# Nanobody designs against a Geotalea response receiver

The target is a response receiver from Geotalea.

Target sequence: MASAKNEKKARILIAEDDPMASNLLQNMLDLIGFDTDVAQTGAEAVKMWEQGEYDLITMDVQMPRMDGLTATRIIREKEKATGGHIPIVAMSAHTFSEDEEKGYAAGMDAYLTKPLDLEHGLATIKALIEC

Starting nanobody, numbered sequentially like the target: QVQLAETGGGLVQPGGARTLSCAASESVRSFAISGWYRQAPGKPRELVAEIYITGYKYYGDSLKGRFTISRDNAANTVNLQMNNLAPEDTALYYCNARLRRRGRLYHYWGQGTQVTVSS

In silico complex, binder last:
Amino acid sequence: MASAKNEKKARILIAEDDPMASNLLQNMLDLIGFDTDVAQTGAEAVKMWEQGEYDLITMDVQMPRMDGLTATRIIREKEKATGGHIPIVAMSAHTFSEDEEKGYAAGMDAYLTKPLDLEHGLATIKALIEC
Amino acid sequence: QVQLAETGGGLVQPGGARTLSCAASESVRSFAISGWYRQAPGKPRELVAEIYITGYKYYGDSLKGRFTISRDNAANTVNLQMNNLAPEDTALYYCNARLRRRGRLYHYWGQGTQVTVSS
Repeated sequence: MASAKNEKKARILIAEDDPMASNLLQNMLDLIGFDTDVAQTGAEAVKMWEQGEYDLITMDVQMPRMDGLTATRIIREKEKATGGHIPIVAMSAHTFSEDEEKGYAAGMDAYLTKPLDLEHGLATIKALIEC
Repeated sequence: QVQLAETGGGLVQPGGARTLSCAASESVRSFAISGWYRQAPGKPRELVAEIYITGYKYYGDSLKGRFTISRDNAANTVNLQMNNLAPEDTALYYCNARLRRRGRLYHYWGQGTQVTVSS
């Protein structure tokens, strides 16, 4: 019981340009025991990932200027030099099979639809962090 | 390398049932996510069912209720029970697993097993 205060919370980087969507996801993840930070663009997500220590990224596929697929490819390329493989979970309003295949080809590890099903989202995040 | 081998495909009559099995060269209990996908001719591959390391199960929207995914730890398989099959279920069915090893997450695919529902 007492050791729970000494455990490091998993930190999730939320890449999402819509402030209402990012706030909702941030609140949901906080309630279930994760720390979160928000990036509003793909470029910001790459920069924050480089500068911080994160256990997982939720990456909105469609963001202005730099989309989630491009950000993912950049992260995977940089990981060739540094090692590691941060879990990246795609977030998209659509579940078209072609878009999922493009996400996996870019290096994403799982795919979630918006609006988020909390049970499915939690199961996915736990599986990729705790495995 | 993880090897995944699908079995159980074949020709089935409309309304029939079939169980597909995915035998794995590594413990199925260690897979972060594993499941079944299918690809009909001329269509993209689509999700049928996934089972998570936690035991959580997720099904494609149009398949809920007819198909059931499970792990058999003794046989070391990920299984898909398909009921009330129809011609639109005709496809090549693939097993997939995602496994974290030494800080990396790997995707593994089987070669697929064909299910054909006669008209």

All structures and outcomes here are computed predictions, and none has been confirmed by experiment.

## 1. T54N

The first replacement in the binder is T54N. The predicted outcome is a gain of affinity. Neither threonine nor asparagine at this CDR2 position keeps a steady hold on the target. The new contacts lie elsewhere: binder Tyr37 packs against target Tyr104, and binder His107 against target Asp109. Any benefit therefore seems indirect. This design becomes the reference, the best so far and the basis for further replacements.

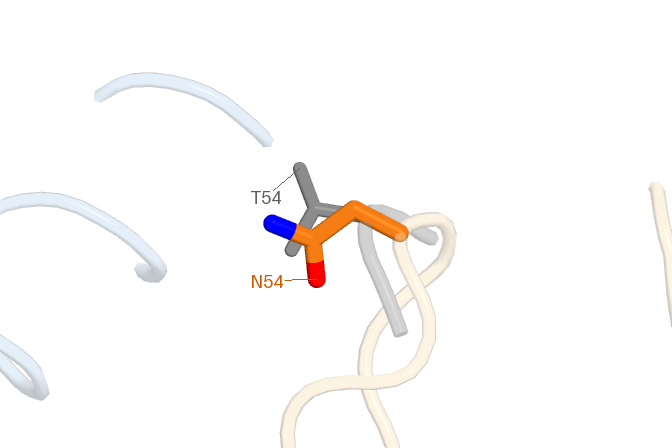
T54N, with the old side chain in gray and the new in orange; target residues, blue in these close-ups, are too distant to appear. Each close-up shows one of several predicted models, with close polar atoms joined by dashes; the description keeps to bonds found in a majority of the models.

## 2. I33F

The binder is altered by I33F. Its predicted grip on the target is greatly loosened. Ile33 in CDR1 rests against Leu128 on the target's last helix, whereas the phenylalanine design yields no reliable model of the complex. Both side chains are hydrophobic, so the larger, rigid ring may simply not fit. Ile33 stays.

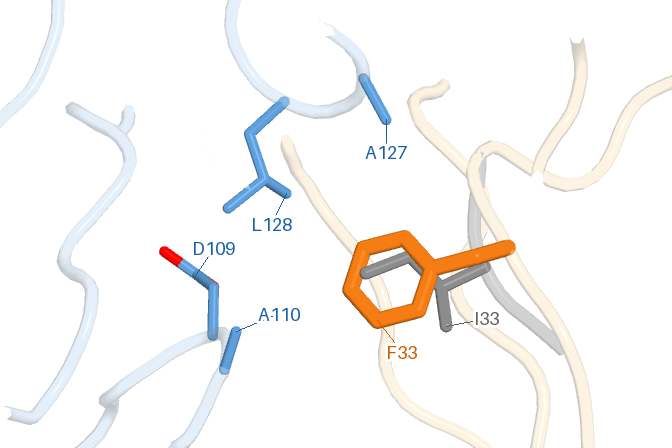
I33F beside target Asp109, Ala110, Ala127 and Leu128.

## 3. L105Y

With L105Y, the binder is expected to bind far less readily. Leu105 in CDR3 lies against target His85, Asp109 and Leu128. With tyrosine, no convincing binding arrangement emerges. A site that holds a compact aliphatic group plausibly lacks room for a long ring with a polar tip. The reference is unchanged.

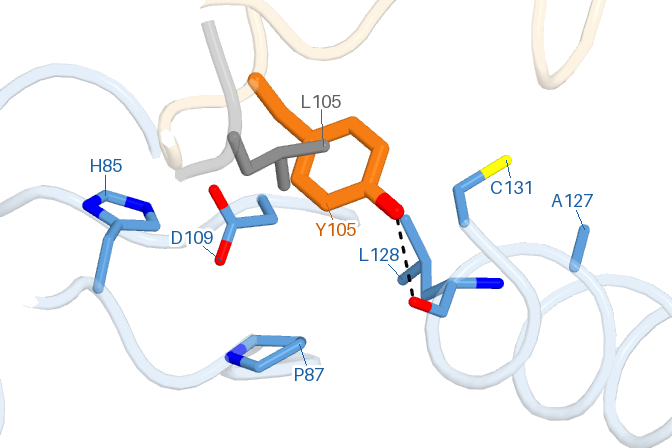
L105Y among target His85, Pro87, Asp109 and Leu128.

## 4. Y58R

The replacement is Y58R, and the predicted outcome is essentially unchanged affinity. Tyr58 in CDR2 packs against target His120. Arginine keeps that packing, adds a hydrogen bond to the histidine and forms a salt bridge with target Glu100, while binder Tyr37 loses its hydrogen bond to target Tyr104. That loss, or the cost of taking charged groups out of water, may offset the additions. Tyr58 is retained.

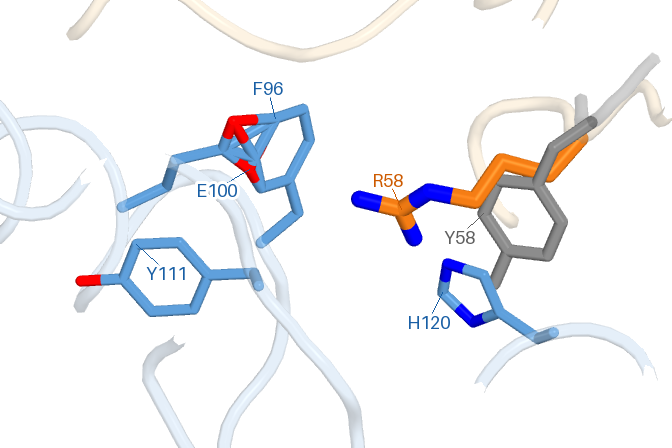
Y58R with target Phe96, Glu100, Tyr111 and His120.

## 5. G103Y

G103Y alters the binder and leaves its modelled grip about as it was. Gly103 in CDR3 only grazes target Gly84 and His85, and tyrosine does no more, so the added bulk apparently finds nothing to fill. Binder Tyr52 gains packing against target Ala127, while binder Tyr37 loses its packing against target Tyr104. The replacement is not kept.

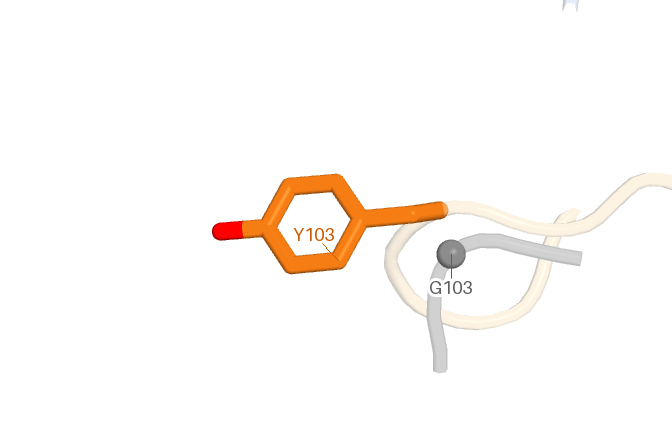
G103Y, with no target residue near enough to be drawn.

## 6. Y58F

Carrying Y58F, the binder is predicted to bind much as before. Phenylalanine meets target His120 just as tyrosine does, so the hydroxyl appears dispensable in this pose. Together with the arginine result, this suggests that a flat group against the histidine is enough. The reference keeps Tyr58.

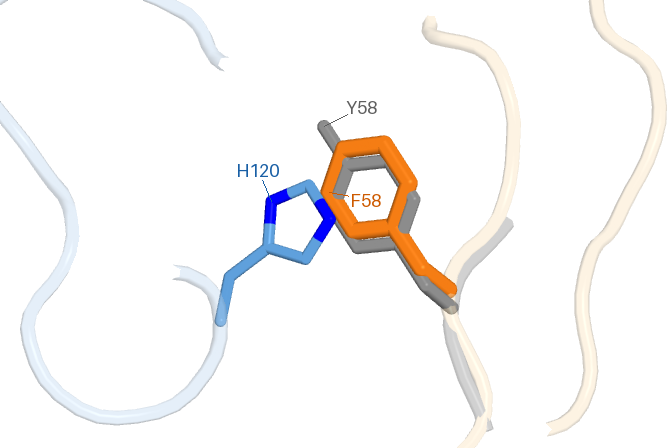
Y58F next to target His120.

## 7. A32P and Y52N

The replacements are A32P and Y52N. The predicted outcome is a large loss of affinity. In the reference, Ala32 of CDR1 touches target Ala127 and Cys131. Tyr52 of CDR2 lies along target His120, Ala123 and Thr124, hydrogen bonding to the histidine and threonine. The new design has no dependable pose. Proline could distort CDR1, and asparagine covers much less helix than tyrosine, but their effects cannot be separated. Neither is adopted.

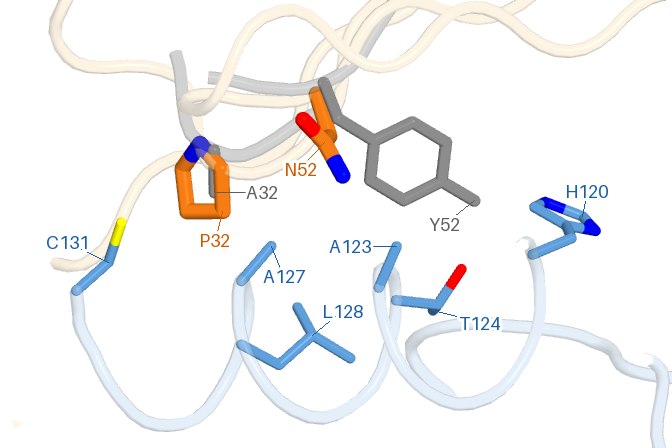
A32P and Y52N along target His120, Ala123, Thr124, Ala127, Leu128 and Cys131.

## 8. L105I

The binder is altered by L105I, and its computed grip tightens. Isoleucine keeps leucine's contacts with target His85, Asp109 and Leu128 and also reaches Pro87. The gain comes even though binder Tyr37 loses its hydrogen bond and packing with target Tyr104. Isoleucine has the same volume as leucine but branches nearer the backbone; given the tyrosine result, this site seems to reward shape over added size. The design becomes the reference, carrying T54N and L105I.

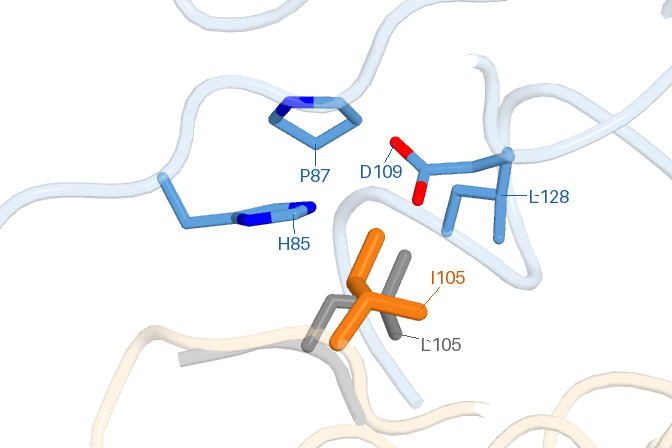
L105I against target His85, Pro87, Asp109 and Leu128.

## 9. Y58Q and H107K

With Y58Q and H107K, the binder is expected to bind far less readily. The reference has Tyr58 against target His120, while His107 in CDR3 packs against and hydrogen bonds to target Asp109. No trustworthy complex is modelled once both rings are gone. Lysine might seem a natural partner for aspartate, but charge does not rescue this pair, and either replacement could be responsible. Both are dropped.

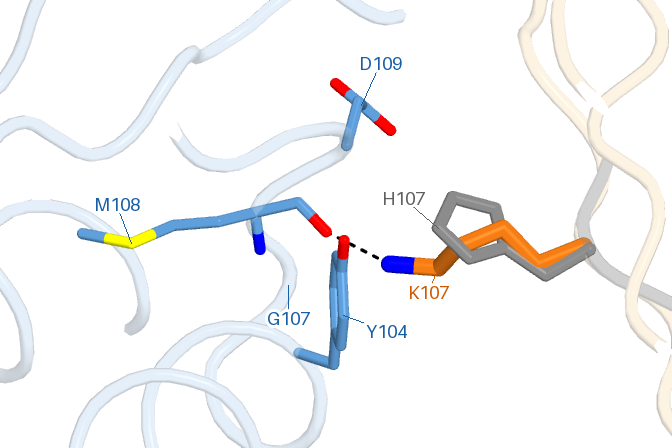
H107K near target Tyr104, Gly107, Met108 and Asp109.

## 10. Y52L and R98L

This design combines Y52L and R98L. The predicted outcome is a loss of affinity. Leu52 packs against target Ala123, Thr124 and Ala127, but lacks tyrosine's hydrogen bonds and its contact with His120. In CDR3, Arg98 hydrogen bonds to target Tyr104 and the backbone of Asp109; leucine instead packs against Asp109 and Leu128.

Binder Tyr37 and Glu50 gain hydrogen bonds to target Tyr104 and His120 respectively, while binder Arg104 leaves target His85 and binder Ile105 leaves target Leu128. Hydrophobic packing seems a poor trade for the original polar contacts, though neither replacement is isolated. The reference stands.

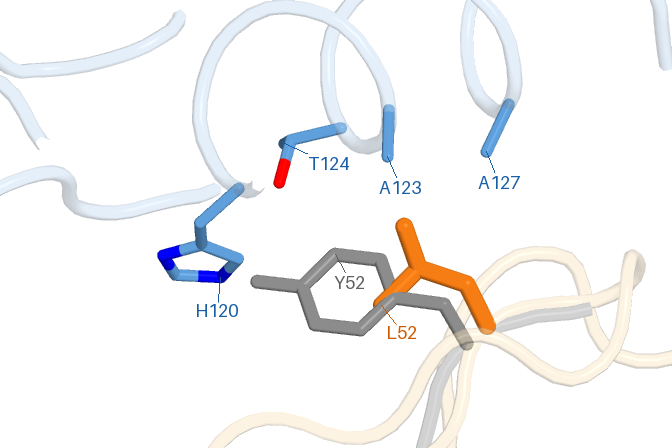
Y52L beside target His120, Ala123, Thr124 and Ala127.

## 11. Y52F and I53L

The binder is altered by Y52F and I53L, which loosen its predicted grip. Phe52 preserves the ring's packing and extends it to target Ala127, but cannot make the hydroxyl's bonds to His120 and Thr124. Ile53 in CDR2 touches target Ala127, whereas leucine finds no lasting contact.

Among wider shifts, binder Glu50 bonds to target His120, binder Ile33 takes over from Ala32 at target Ala127, and framework Arg45 loses its backbone hydrogen bond to target Glu101. The missing hydroxyl or the altered branching could explain the loss. Neither replacement is kept.

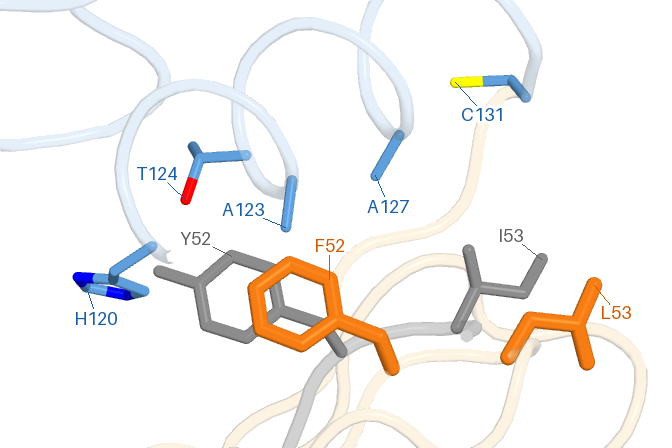
Y52F and I53L facing target His120, Ala123, Thr124, Ala127 and Cys131.

## 12. R98D

With R98D, the binder is predicted to bind much less readily. Arg98 donates hydrogen bonds to target Tyr104 and the Asp109 backbone, while the aspartate design gives no credible pose. Aspartate is shorter, cannot normally donate such bonds and would bring negative charge toward target Asp109, all plausible reasons for the loss. Arg98 stays.

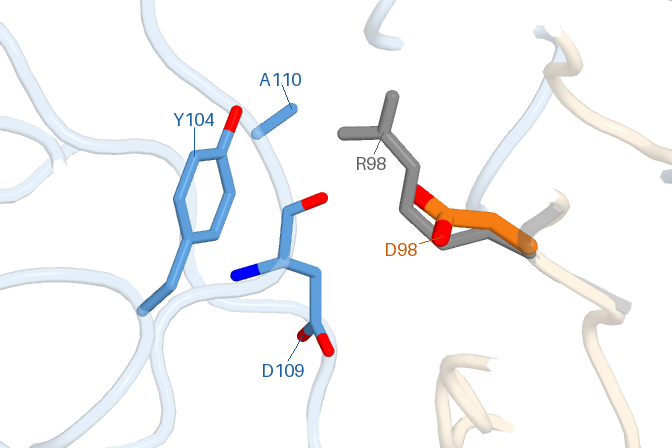
R98D laid onto the reference pose, near target Tyr104, Asp109 and Ala110.

## 13. I53N

The replacement is I53N, and the predicted outcome is little change in affinity. Asparagine touches target Ala127 as isoleucine does, so this position apparently need not be hydrophobic. Binder Ile105 trades target Leu128 for Cys131, and binder His107 loses its hydrogen bond to target Asp109, without evident net cost. The reference keeps Ile53.

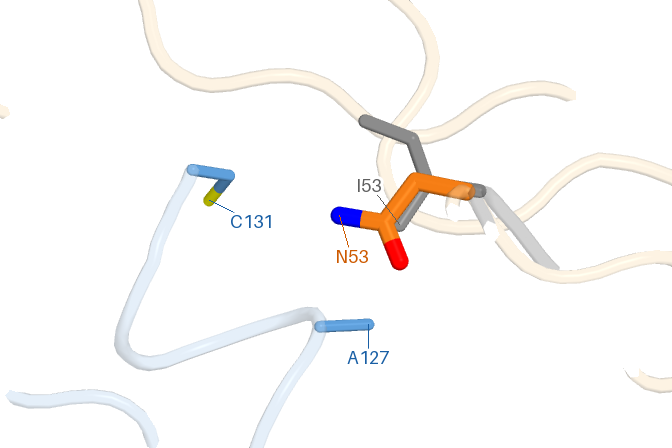
I53N beside target Ala127 and Cys131.

## 14. Y52Q and I53T

Y52Q and I53T together alter the binder, and its modelled grip is greatly loosened. Gln52 still touches target Ala123 and hydrogen bonds to Thr124, but loses His120. Thr53 makes no stable contact, and binder Ala32 also parts from target Ala127. New hydrogen bonds from binder Tyr37 to target Tyr104, and from binder Glu50 and Tyr56 to target His120, do not compensate. Reduced packing along the helix is a likely cause, though it cannot be assigned to one replacement. Both are discarded.

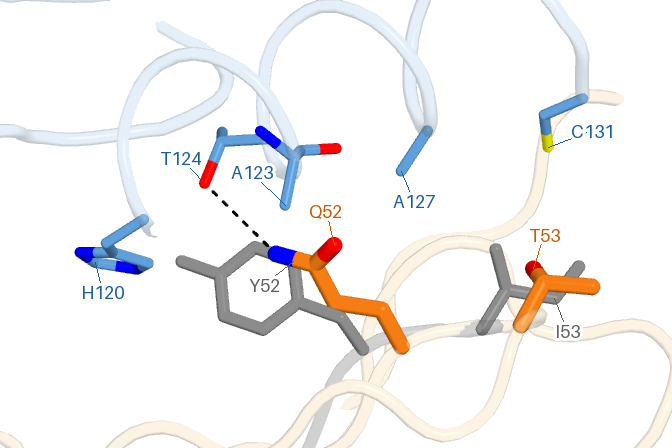
Y52Q and I53T along target His120, Ala123, Thr124, Ala127 and Cys131.

## 15. R100I

Carrying R100I, the binder is expected to bind less readily. Arg100 in CDR3 packs against target Ile129 and Cys131 and hydrogen bonds to the backbone of Leu128. Isoleucine packs against Leu128 and Cys131 but offers no such bond. Carbonyls at the end of a helix often lack partners, which may explain why a long, positively charged donor suits this spot. Arg100 is retained.

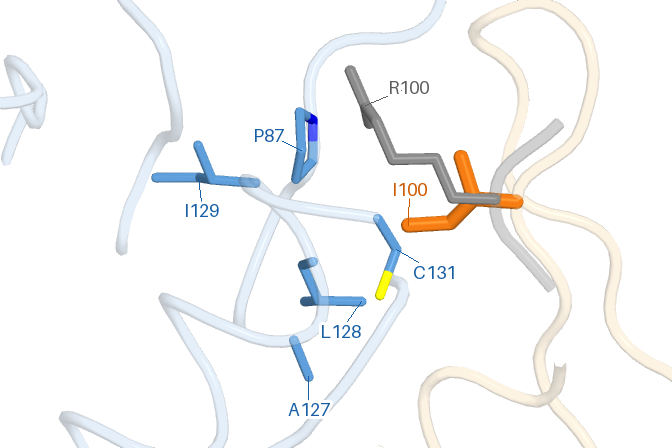
R100I near target Pro87, Ala127, Leu128, Ile129 and Cys131.

## 16. Y56K and R104V

The replacements are Y56K and R104V. The predicted outcome is a gain of affinity. Tyr56 in CDR2 packs against target Glu119, His120 and Ala123, whereas lysine has no persistent contact. In CDR3, valine touches target His85 as arginine does.

The pose also shifts. Binder Ile33 gains target Thr124, binder Tyr52 gains target Ala127, and binder Glu50 hydrogen bonds to target His120. Binder Ala32 and Pro44 leave target Ala127 and Glu98 respectively, and binder Arg45 loses its backbone bond to target Glu101. The gain may come from this reseating, and neither replacement can be credited alone. Both join T54N and L105I in the new reference.

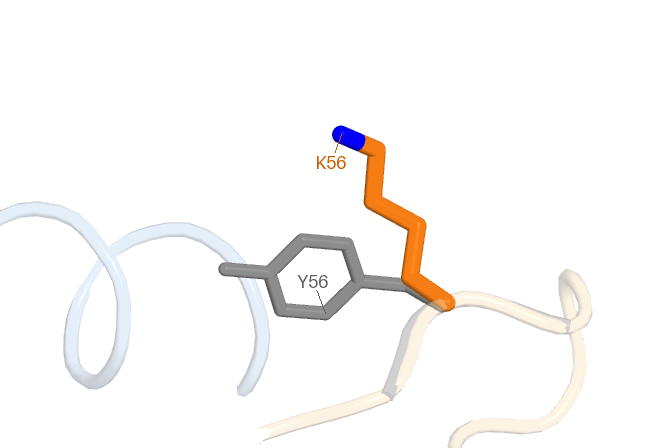
Y56K, with the old binder laid onto the new pose and no target residue close enough to be drawn.

## 17. Y52T

The binder is altered by Y52T. Its predicted grip is greatly loosened. In the shifted pose, Tyr52 packs against target Ala123 and Ala127 without hydrogen bonding, and threonine touches the same residues. However, binder Ile53 loses target Cys131 and binder Tyr58 loses its packing against target Asp117 and Glu119, while binder Asn54 gains a hydrogen bond to target Glu130. The broad ring may help seat all of CDR2 on the helix in a way that threonine cannot. Tyr52 stays.

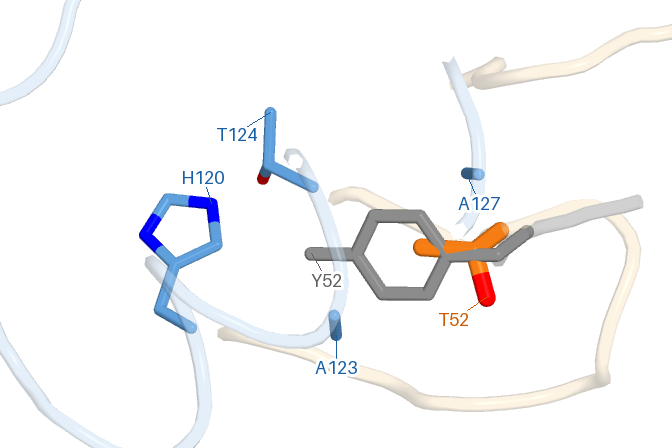
Y52T against target His120, Ala123, Thr124 and Ala127.

## The best design and what the target favors

Design 16 is the best overall, carrying T54N, Y56K, R104V and L105I. It is predicted to bind far better than the starting nanobody, and its interface is modelled with confidence.

Final sequence: QVQLAETGGGLVQPGGARTLSCAASESVRSFAISGWYRQAPGKPRELVAEIYINGKKYYGDSLKGRFTISRDNAANTVNLQMNNLAPEDTALYYCNARLRRRGVIYHYWGQGTQVTVSS

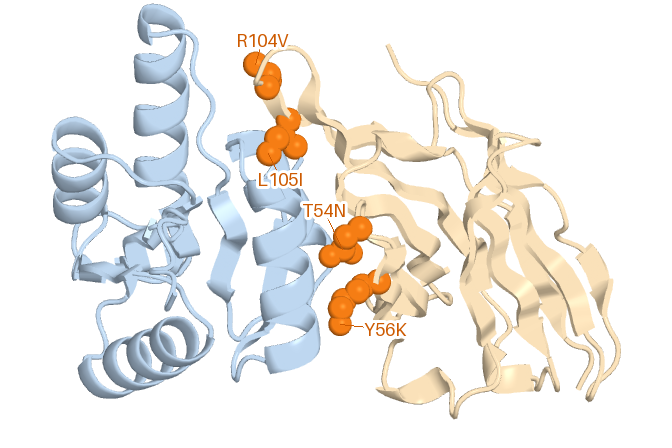
The final complex, with the target in pale blue, the binder in pale orange and side chains that differ from the start as orange spheres.

The predictions favor close packing along the target's last helix, from His120 to Leu128, and on to Cys131. Binder Tyr52 is central: every design replacing it fares worse, although only Y52T tests it alone. Binder Ile33 supplies aliphatic packing at target Thr124 and Leu128, and binder Glu50 bonds to target His120. Position 58 accepts tyrosine, phenylalanine or arginine, and position 53 accepts asparagine, though these were tested only before the pose shifted.

In CDR3, the predictions favor a compact, branched Ile105 against target His85, Pro87 and Asp109, and a long hydrogen bond donor at position 100, where arginine ends up bonding to the backbone of target His85 and Cys131. Arg98 is worth keeping, although it makes no steady contact in the final pose. The framework also takes part, with Arg45 forming a salt bridge to target Glu101; binder Asp61 sits near the like-charged target Asp117, a possible weakness that is untested.

The models argue against aromatic bulk at binder positions 33 and 105, a small side chain at 52, aspartate at 98 and isoleucine at 100. They also show that an added salt bridge or hydrogen bond need not improve a design, so each replacement is best judged by how the whole nanobody sits.